Student: The target is a LexA family protein from an unclassified Clostridium: MARNFKQSFFLRIKGETMINKSINDGDYVVINKQDCANIGDIVAVDIEGDATLKTYKTMGGKILLMPENDDYEPIMLEEEQFSIIGVAVGIIKEN

The starting minibinder is: ESYLFAKIENKDGKYSVIPLSDKIKLSKRPVEINGKKYELNILDIGDKEAAIIIQIVDKNGKVLFIEILAPKDELDEAIKFLIKIVKKLLQ

Co-folded model of the target and the binder:
């Protein structure tokens, strides 16, 4: 089935949590709105009202939201503790 | 290693898209957006996936590098999506 590009938005990246994926402060990530993700996707997630970008994984039946920066700690959550806003499908970089 | 499948080289005021590996095949397709000509860089990145890269100058004079990932069988839809992004950034 074709990828749905109808509902997307830009997320401006502040900080360094995803630098190991070359997503740097000031970049814009293109997010396709969706409420589910595959393991390994980079997701935009809402955790208690705070939006952040993480790599989506599972561990032991729980959700593991991985930063892509060795200086940051993973977040282990139950499904009820966060919401998926969408999945990263592109990036806009100032050259 | 990188979200980008290419690097940008600037020589003599011109930008070139250089694939990051010999396994990535580059083709180029002209496109016209708001009456100006642009060049799409289409990278075959394996496993039926493609990356589409365009360089633009936005309304503030900033040079932007935009990469979209999509299945190869949805390339036309991905190009239309990229054009919408470019139009937003040019406004």

Tutor: All structures and binding outcomes here are predictions from modelled interfaces, not measurements.

Student: The first trial changes the binder by p.Leu4Asn+p.Glu67His+p.Glu77Tyr+p.Lys88Arg. Glu67 pairs backbones with the target's Ile91, Leu4 grazes that residue, Glu77 grazes target Phe5, and Lys88 has no steady partner. Where does the variant land relative to the start?

Tutor: Below it, in the prediction. His67 keeps the pairing and packs against Ile91, Asn4 and Tyr77 hydrogen-bond to the backbones of target Asn20 and Arg3, and Arg88 reaches target Phe10. These gains don't explain the decline. The start remains the incumbent, the design each trial builds on.

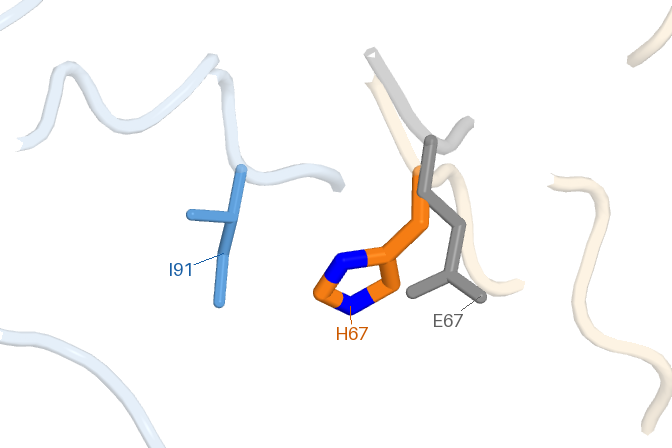
p.Glu67His beside target Ile91, with the old side chain gray, the new one orange and target residues blue. In every panel, a dashed line is a polar contact in that particular model; the text follows the consensus of the predictions, so the two can differ.

Student: Take p.Lys62Gln+p.Val63Thr+p.Ile68Leu+p.Glu74Trp. Lys62 rests against the target's Glu94, Val63 pairs with and packs against its Asn95, and Ile68 and Glu74 only skim the target. Is this worse at binding than the incumbent?

Tutor: Yes, it is predicted to be far worse. No reliable bound arrangement emerges. Losing lysine's positive charge beside Glu94 may contribute, but the substitutions can't be separated.

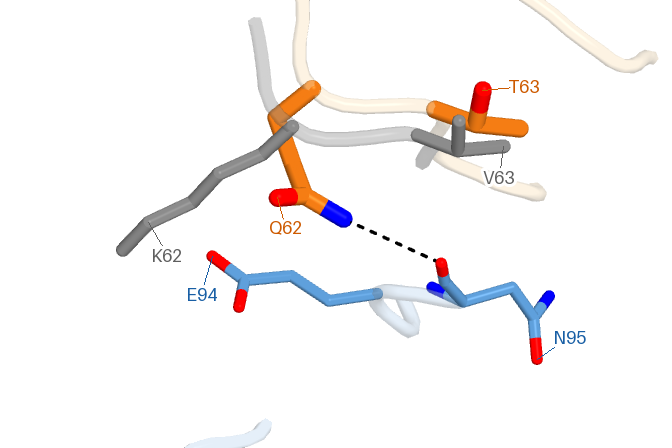
p.Val63Thr and p.Lys62Gln near target Glu94 and Asn95.

Student: In p.Lys48Ile+p.Leu64Lys+p.Leu69Ile+p.Lys88Glu, neither lysine has a steady partner. Leu64 lies against the target's Ile92 and Glu94, and Leu69 hydrogen-bonds through its backbone to target Arg3 and Val89. Does the binder hold on any differently?

Tutor: Yes, the modelled hold weakens. Ile69 preserves the backbone bonds. Lys64 forms a salt bridge with Glu94 but gives up Ile92, while binder Lys62 and Val63 lose their packing. The new charge pair may be poor compensation for that snug fit.

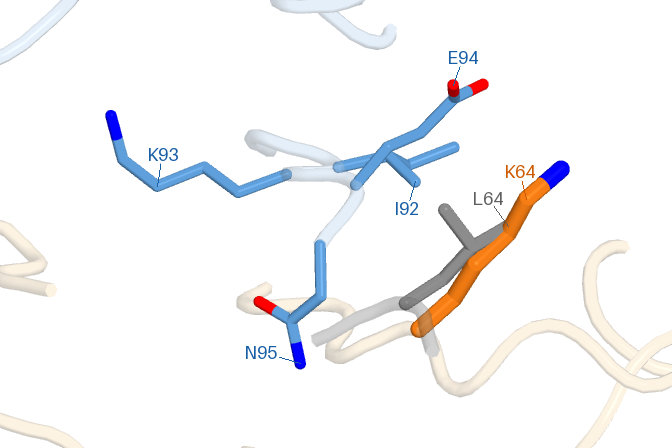
p.Leu64Lys with target Ile92, Lys93, Glu94 and Asn95.

Student: Suppose we swap in p.Ser2Ala+p.Leu4Trp+p.Phe65Ile+p.Ile66Trp. Ser2 and Leu4 brush the target's Ser22 and Ile91, Phe65 pairs with its Lys93, and Ile66 packs against its Ile92. Would that be an upgrade?

Tutor: No, a large predicted downgrade, with no dependable placement on the target. Position 66 sits amid the binder strand that pairs with the target, where a bulky tryptophan could obstruct the fit, though nothing isolates it.

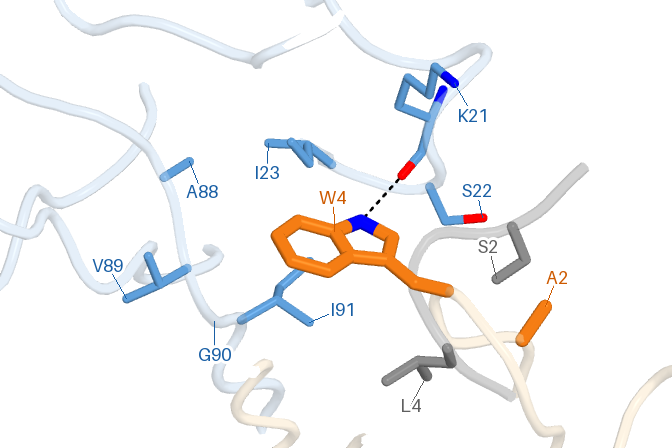
p.Leu4Trp and p.Ser2Ala near target Lys21, Ser22 and Ile91.

Student: Consider p.Glu1Ala+p.Glu67Tyr+p.Ala70Asp+p.Lys88Arg. Glu1 and Lys88 lack steady contacts, Glu67 pairs with target Ile91, and Ala70 grazes target Arg3 and Phe5. Where does this land?

Tutor: Far below the incumbent in the prediction, and the docking is uncertain. Arg88 allowed a complex earlier, so suspicion leans toward the others, perhaps tyrosine's bulk or aspartate's charge on the pairing strand.

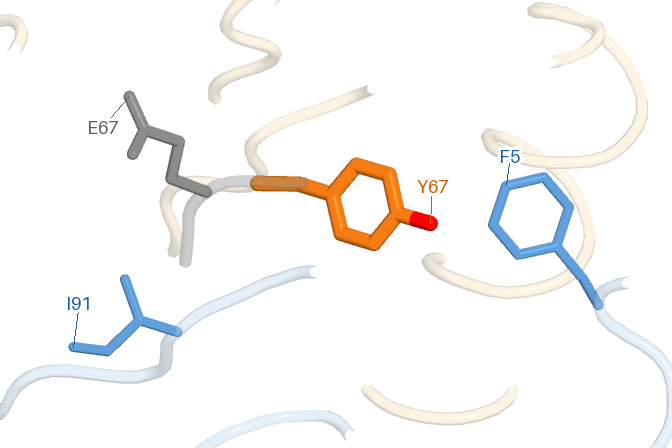
p.Glu67Tyr, laid onto the earlier design's pose, with target Phe5 and Ile91.

Student: With p.Ile66Phe+p.Ala78Val, we replace the residues packing against the target's Ile92 and Phe5, respectively. Is binding worse?

Tutor: Yes, far worse as computed, without a trustworthy complex. Both side chains grow, so crowding is plausible. Both aromatic replacements at 66 have now accompanied this result, although neither came alone.

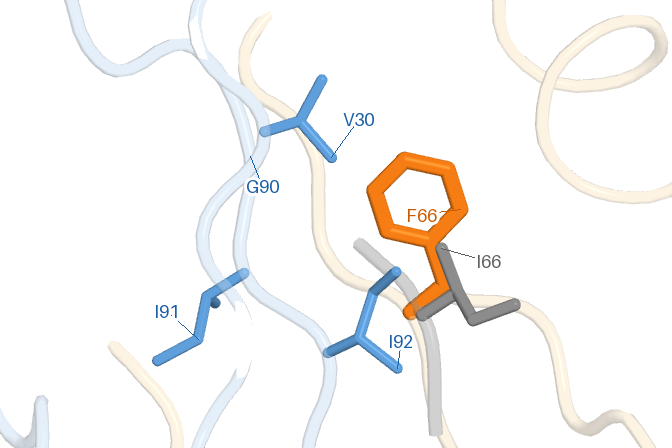
p.Ile66Phe among target Val30, Gly90, Ile91 and Ile92.

Student: What about p.Leu4Trp+p.Val63Ser+p.Pro71Tyr+p.Ile85Leu? Leu4 and Pro71 skim target Ile91 and Arg3, Val63 pairs with target Asn95, and Ile85, on the binder's helix, meets target Phe10 and Val30. Does the hold change?

Tutor: Not really; the predicted hold is about the same, and the incumbent stays. Trp4 spreads over target Ala88 through Ile91, and Tyr71 covers the target's N-terminus. Ser63 keeps the pairing but loses the packing, while Leu85 trades Val30 for target Ile92. Gains and losses may cancel. Trp4 is evidently compatible with docking, which shifts the earlier suspicion toward its companions.

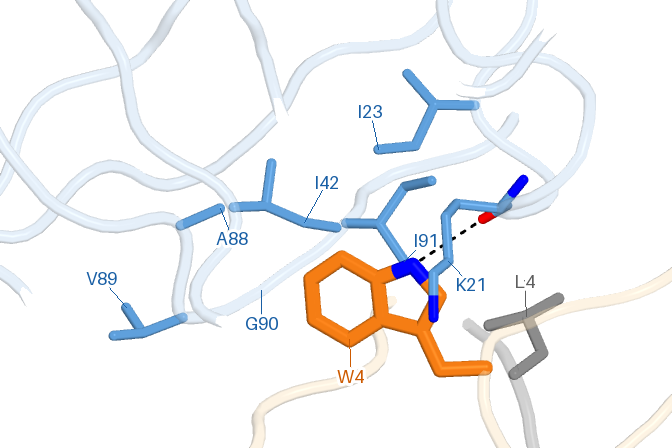
p.Leu4Trp with target Lys21, Ala88, Val89, Gly90 and Ile91.

Student: Suppose we use p.Leu64Thr+p.Phe81Asn. Leu64 touches the target's Ile92 and Glu94, and the helix residue Phe81 nestles among its Phe5, Ser8, Val30 and Val89. An upgrade?

Tutor: No, a large computed downgrade, with no convincing binding position. A small, polar asparagine probably can't fill the mostly hydrophobic patch that the ring covers, and threonine also offers less nonpolar surface than leucine.

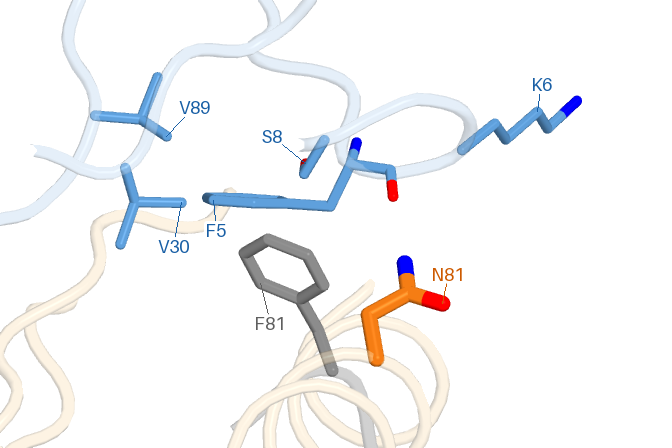
p.Phe81Asn with target Phe5, Ser8, Val30 and Val89.

Student: Then there is p.Leu4Ile+p.Gln55Tyr+p.Val63Trp+p.Phe65Ala. Leu4 grazes target Ile91, Gln55 has no steady partner, and Val63 and Phe65 pair with target Asn95 and Lys93. Where does it land?

Tutor: Below the incumbent, by prediction. Both backbone pairings survive, and Ile4 reaches Lys93, but Trp63 lacks valine's packing on Asn95. Alanine also favors strands less than phenylalanine, so the same bonds may sit on a less stable support.

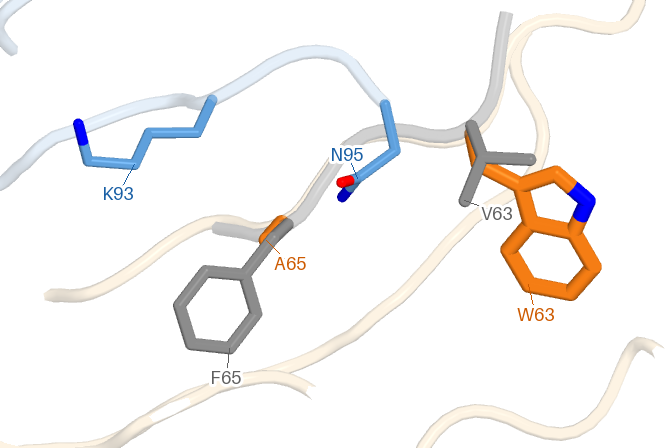
p.Phe65Ala and p.Val63Trp beside target Lys93 and Asn95.

Student: In p.Glu1Met+p.Tyr3Phe, Glu1 has no steady contact and Tyr3 only brushes the target's Ser22 and Ile91. Is this worse at binding?

Tutor: No, it is predicted to be better, and becomes the incumbent. Met1 packs against target Lys93 and Asn95, and Phe3 against Ile91 and Lys93. The binder's Ser2 gains a backbone hydrogen bond to Lys93, and its Tyr15 bonds to Asn95. Shedding a charge and a hydroxyl probably lets the N-terminus settle onto isoleucine and the greasy stem of lysine.

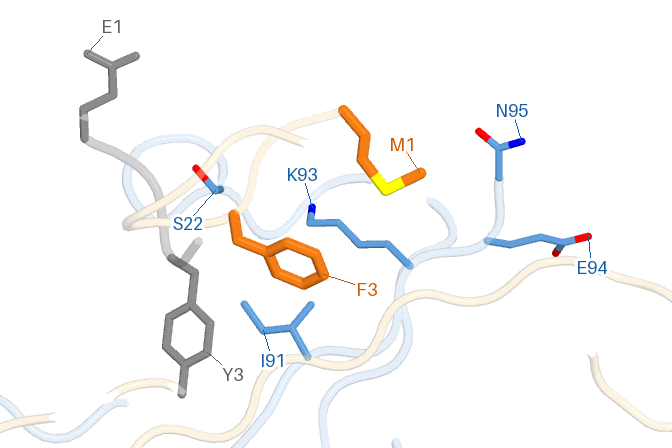
p.Tyr3Phe and p.Glu1Met, with the old binder laid onto the new pose, near target Ile91, Lys93 and Asn95.

Student: Take p.Phe3Glu+p.Leu4Ile+p.Ile85Val+p.Leu89Val. Phe3 covers target Ile91 and Lys93, Leu4 now rests on target Lys21, and Ile85 and Leu89 share target Phe10. Does the hold differ?

Tutor: Yes, the binder loses hold in the model. The valines keep their partners, but Glu3 turns to target Ser22, Ile4 disengages, and the binder's first two residues release Lys93. A charge at 3 probably unseats the N-terminus, though the smaller valines may also contribute.

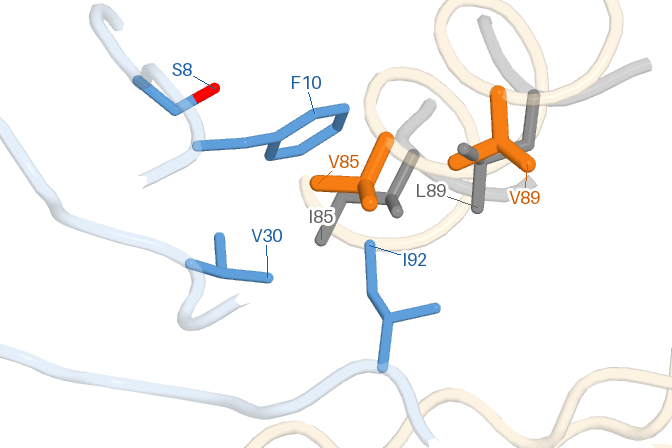
p.Ile85Val and p.Leu89Val near target Phe10 and Val30.

Student: Suppose we bring in p.Met1Glu+p.Phe3Tyr+p.Glu74Asp+p.Phe81Glu. Met1 and Phe3 share target Lys93, Glu74 grazes target Arg3, and Phe81 covers the patch around target Val30. Would that be an upgrade?

Tutor: No, a large predicted downgrade. Glu81 retains only target Phe5, Glu1 scarcely reaches Lys93, Tyr3 loses target Ile91, and Asp74 disengages. This undoes the earlier N-terminal improvement and puts a charge against a hydrophobic surface, both likely costs.

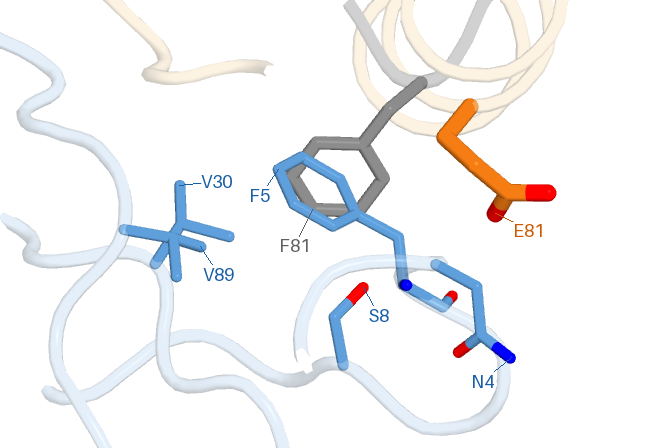
p.Phe81Glu with target Phe5, Ser8, Val30 and Val89.

Student: In p.Ser2Asp+p.Glu49Arg+p.Lys84Glu+p.Lys87Glu, only Ser2 has a steady contact, its backbone bond to target Lys93. Where does this land?

Tutor: Above the incumbent in the prediction, so it takes over. Asp2 keeps that bond, Glu84 packs against target Phe5, and Arg49 and Glu87 stay unengaged. Binder Glu74 forms a salt bridge with target Arg3, and Phe81 extends to Arg3 and Asn4, though Leu64 leaves target Ile92. A more negative helix may suit the target's basic N-terminal stretch, but no single substitution earns the credit.

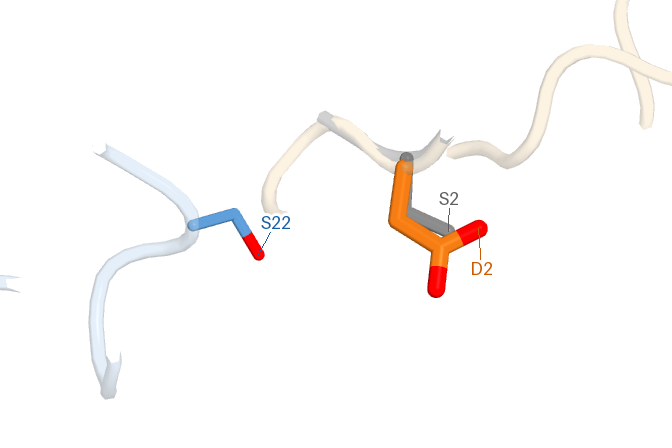
p.Ser2Asp near target Ser22.

Student: With p.Leu64Asp+p.Phe65Tyr, we replace the leucine against target Glu94 and the phenylalanine paired with target Lys93. Is binding worse?

Tutor: Yes, far worse as modelled. Tyr65 keeps the pairing, but Asp64 barely reaches the target, and binder Tyr15 and Leu69 lose their bonds to target Asn95 and Arg3. Aspartate suits strands poorly and may repel Glu94. Lysine and threonine at 64 also accompanied declines, suggesting that leucine's hydrophobic bulk matters.

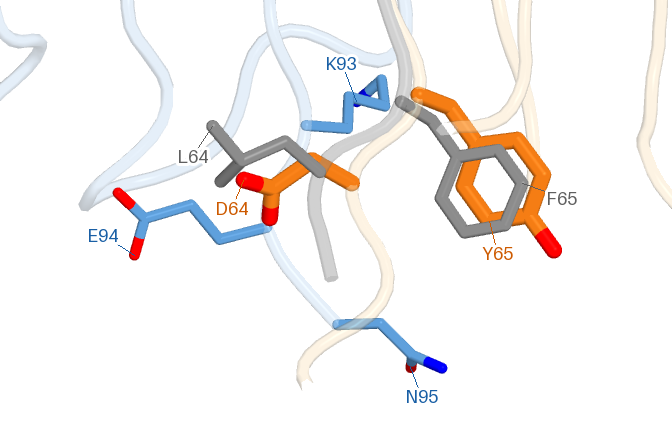
p.Phe65Tyr and p.Leu64Asp beside target Lys93, Glu94 and Asn95.

Student: Consider p.Met1Glu+p.Asp2Ile. Met1 lies on the target's Lys93 and Asn95, and Asp2 bonds to Lys93. Does the binder hold on differently?

Tutor: Yes, it loses much of its predicted hold. Glu1 moves to a salt bridge with target Lys21, Ile2 finds no steady partner, and binder Tyr15 and Phe81 shed some packing. The bridge seemingly can't replace an N-terminus seated on the target's last strand.

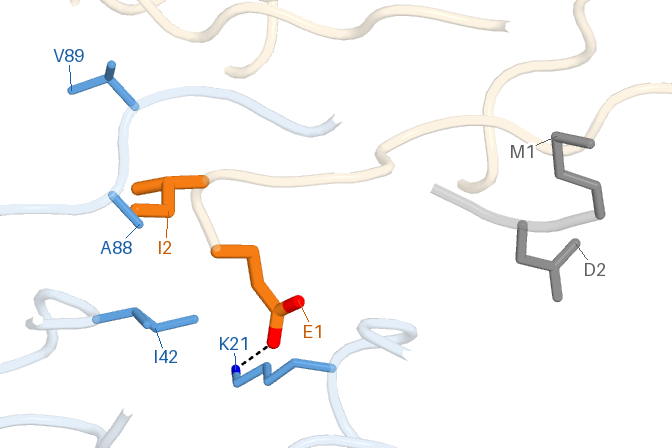
p.Met1Glu and p.Asp2Ile, with the old binder laid onto the new pose, near target Lys21, Ile42, Ala88 and Val89.

Student: Suppose we choose p.Leu4Gln+p.Leu20Lys+p.Ala78Thr+p.Leu82Ile. Leu4 rests on target Lys21, and the others currently lack steady contacts. An upgrade?

Tutor: Yes, a predicted upgrade, and the new incumbent. Gln4 and Lys20 brush target Ser22, Thr78 grazes target Arg3, Ile82 stays unengaged, and the Glu74 salt bridge disappears. The contacts don't explain the gain. Since threonine is about valine's size, its acceptance at 78 hints that Phe66 was the problem in that earlier pair.

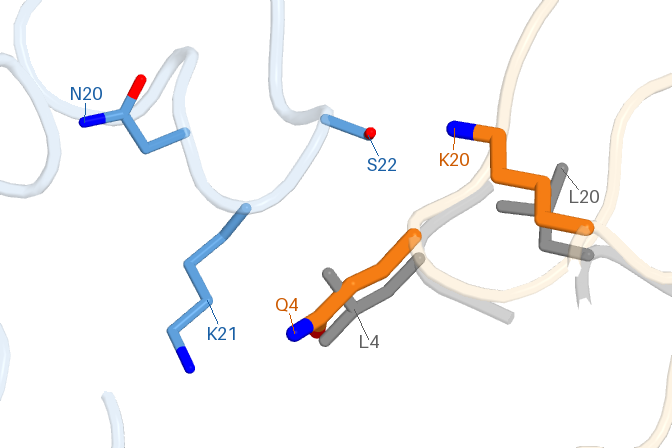
p.Leu4Gln and p.Leu20Lys near target Asn20, Lys21 and Ser22.

Student: Which design comes out best overall?

Tutor: This one, predicted to bind far better than the start. It carries p.Glu1Met+p.Tyr3Phe, then p.Ser2Asp+p.Glu49Arg+p.Lys84Glu+p.Lys87Glu, then p.Leu4Gln+p.Leu20Lys+p.Ala78Thr+p.Leu82Ile.

Its sequence is: MDFQFAKIENKDGKYSVIPKSDKIKLSKRPVEINGKKYELNILDIGDKRAAIIIQIVDKNGKVLFIEILAPKDELDETIKFIIEIVEKLLQ

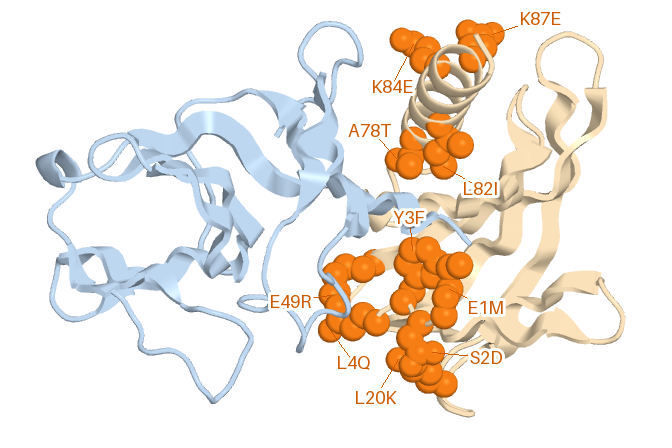
The final complex, with the target pale blue, the binder pale orange and side chains that differ from the start as orange spheres.

Student: So what does this target want from a binder?

Tutor: The predictions favor a strand whose positions 63, 65, 67 and 69 pair backbones with the target's Asn95, Lys93, Ile91 and Val89. Along it, they favor Lys62 and Leu64 beside target Glu94, and a compact Ile66 against target Ile92.

On the helix, they favor aromatic Phe81 over the target's Phe5, Val30 and Val89, with aliphatic Ile85 and Leu89 on its Phe10. At the binder's N-terminus, nonpolar Met1 and Phe3 cover target Lys93, position 2 bonds to it through the backbone, and Tyr15 holds target Asn95.

They disfavor aromatics at 66, polar or charged residues at 64 and 81, and glutamate at 1 or 3, although each was judged alongside other substitutions. An added salt bridge is no assurance of better predicted binding, especially when it costs packing.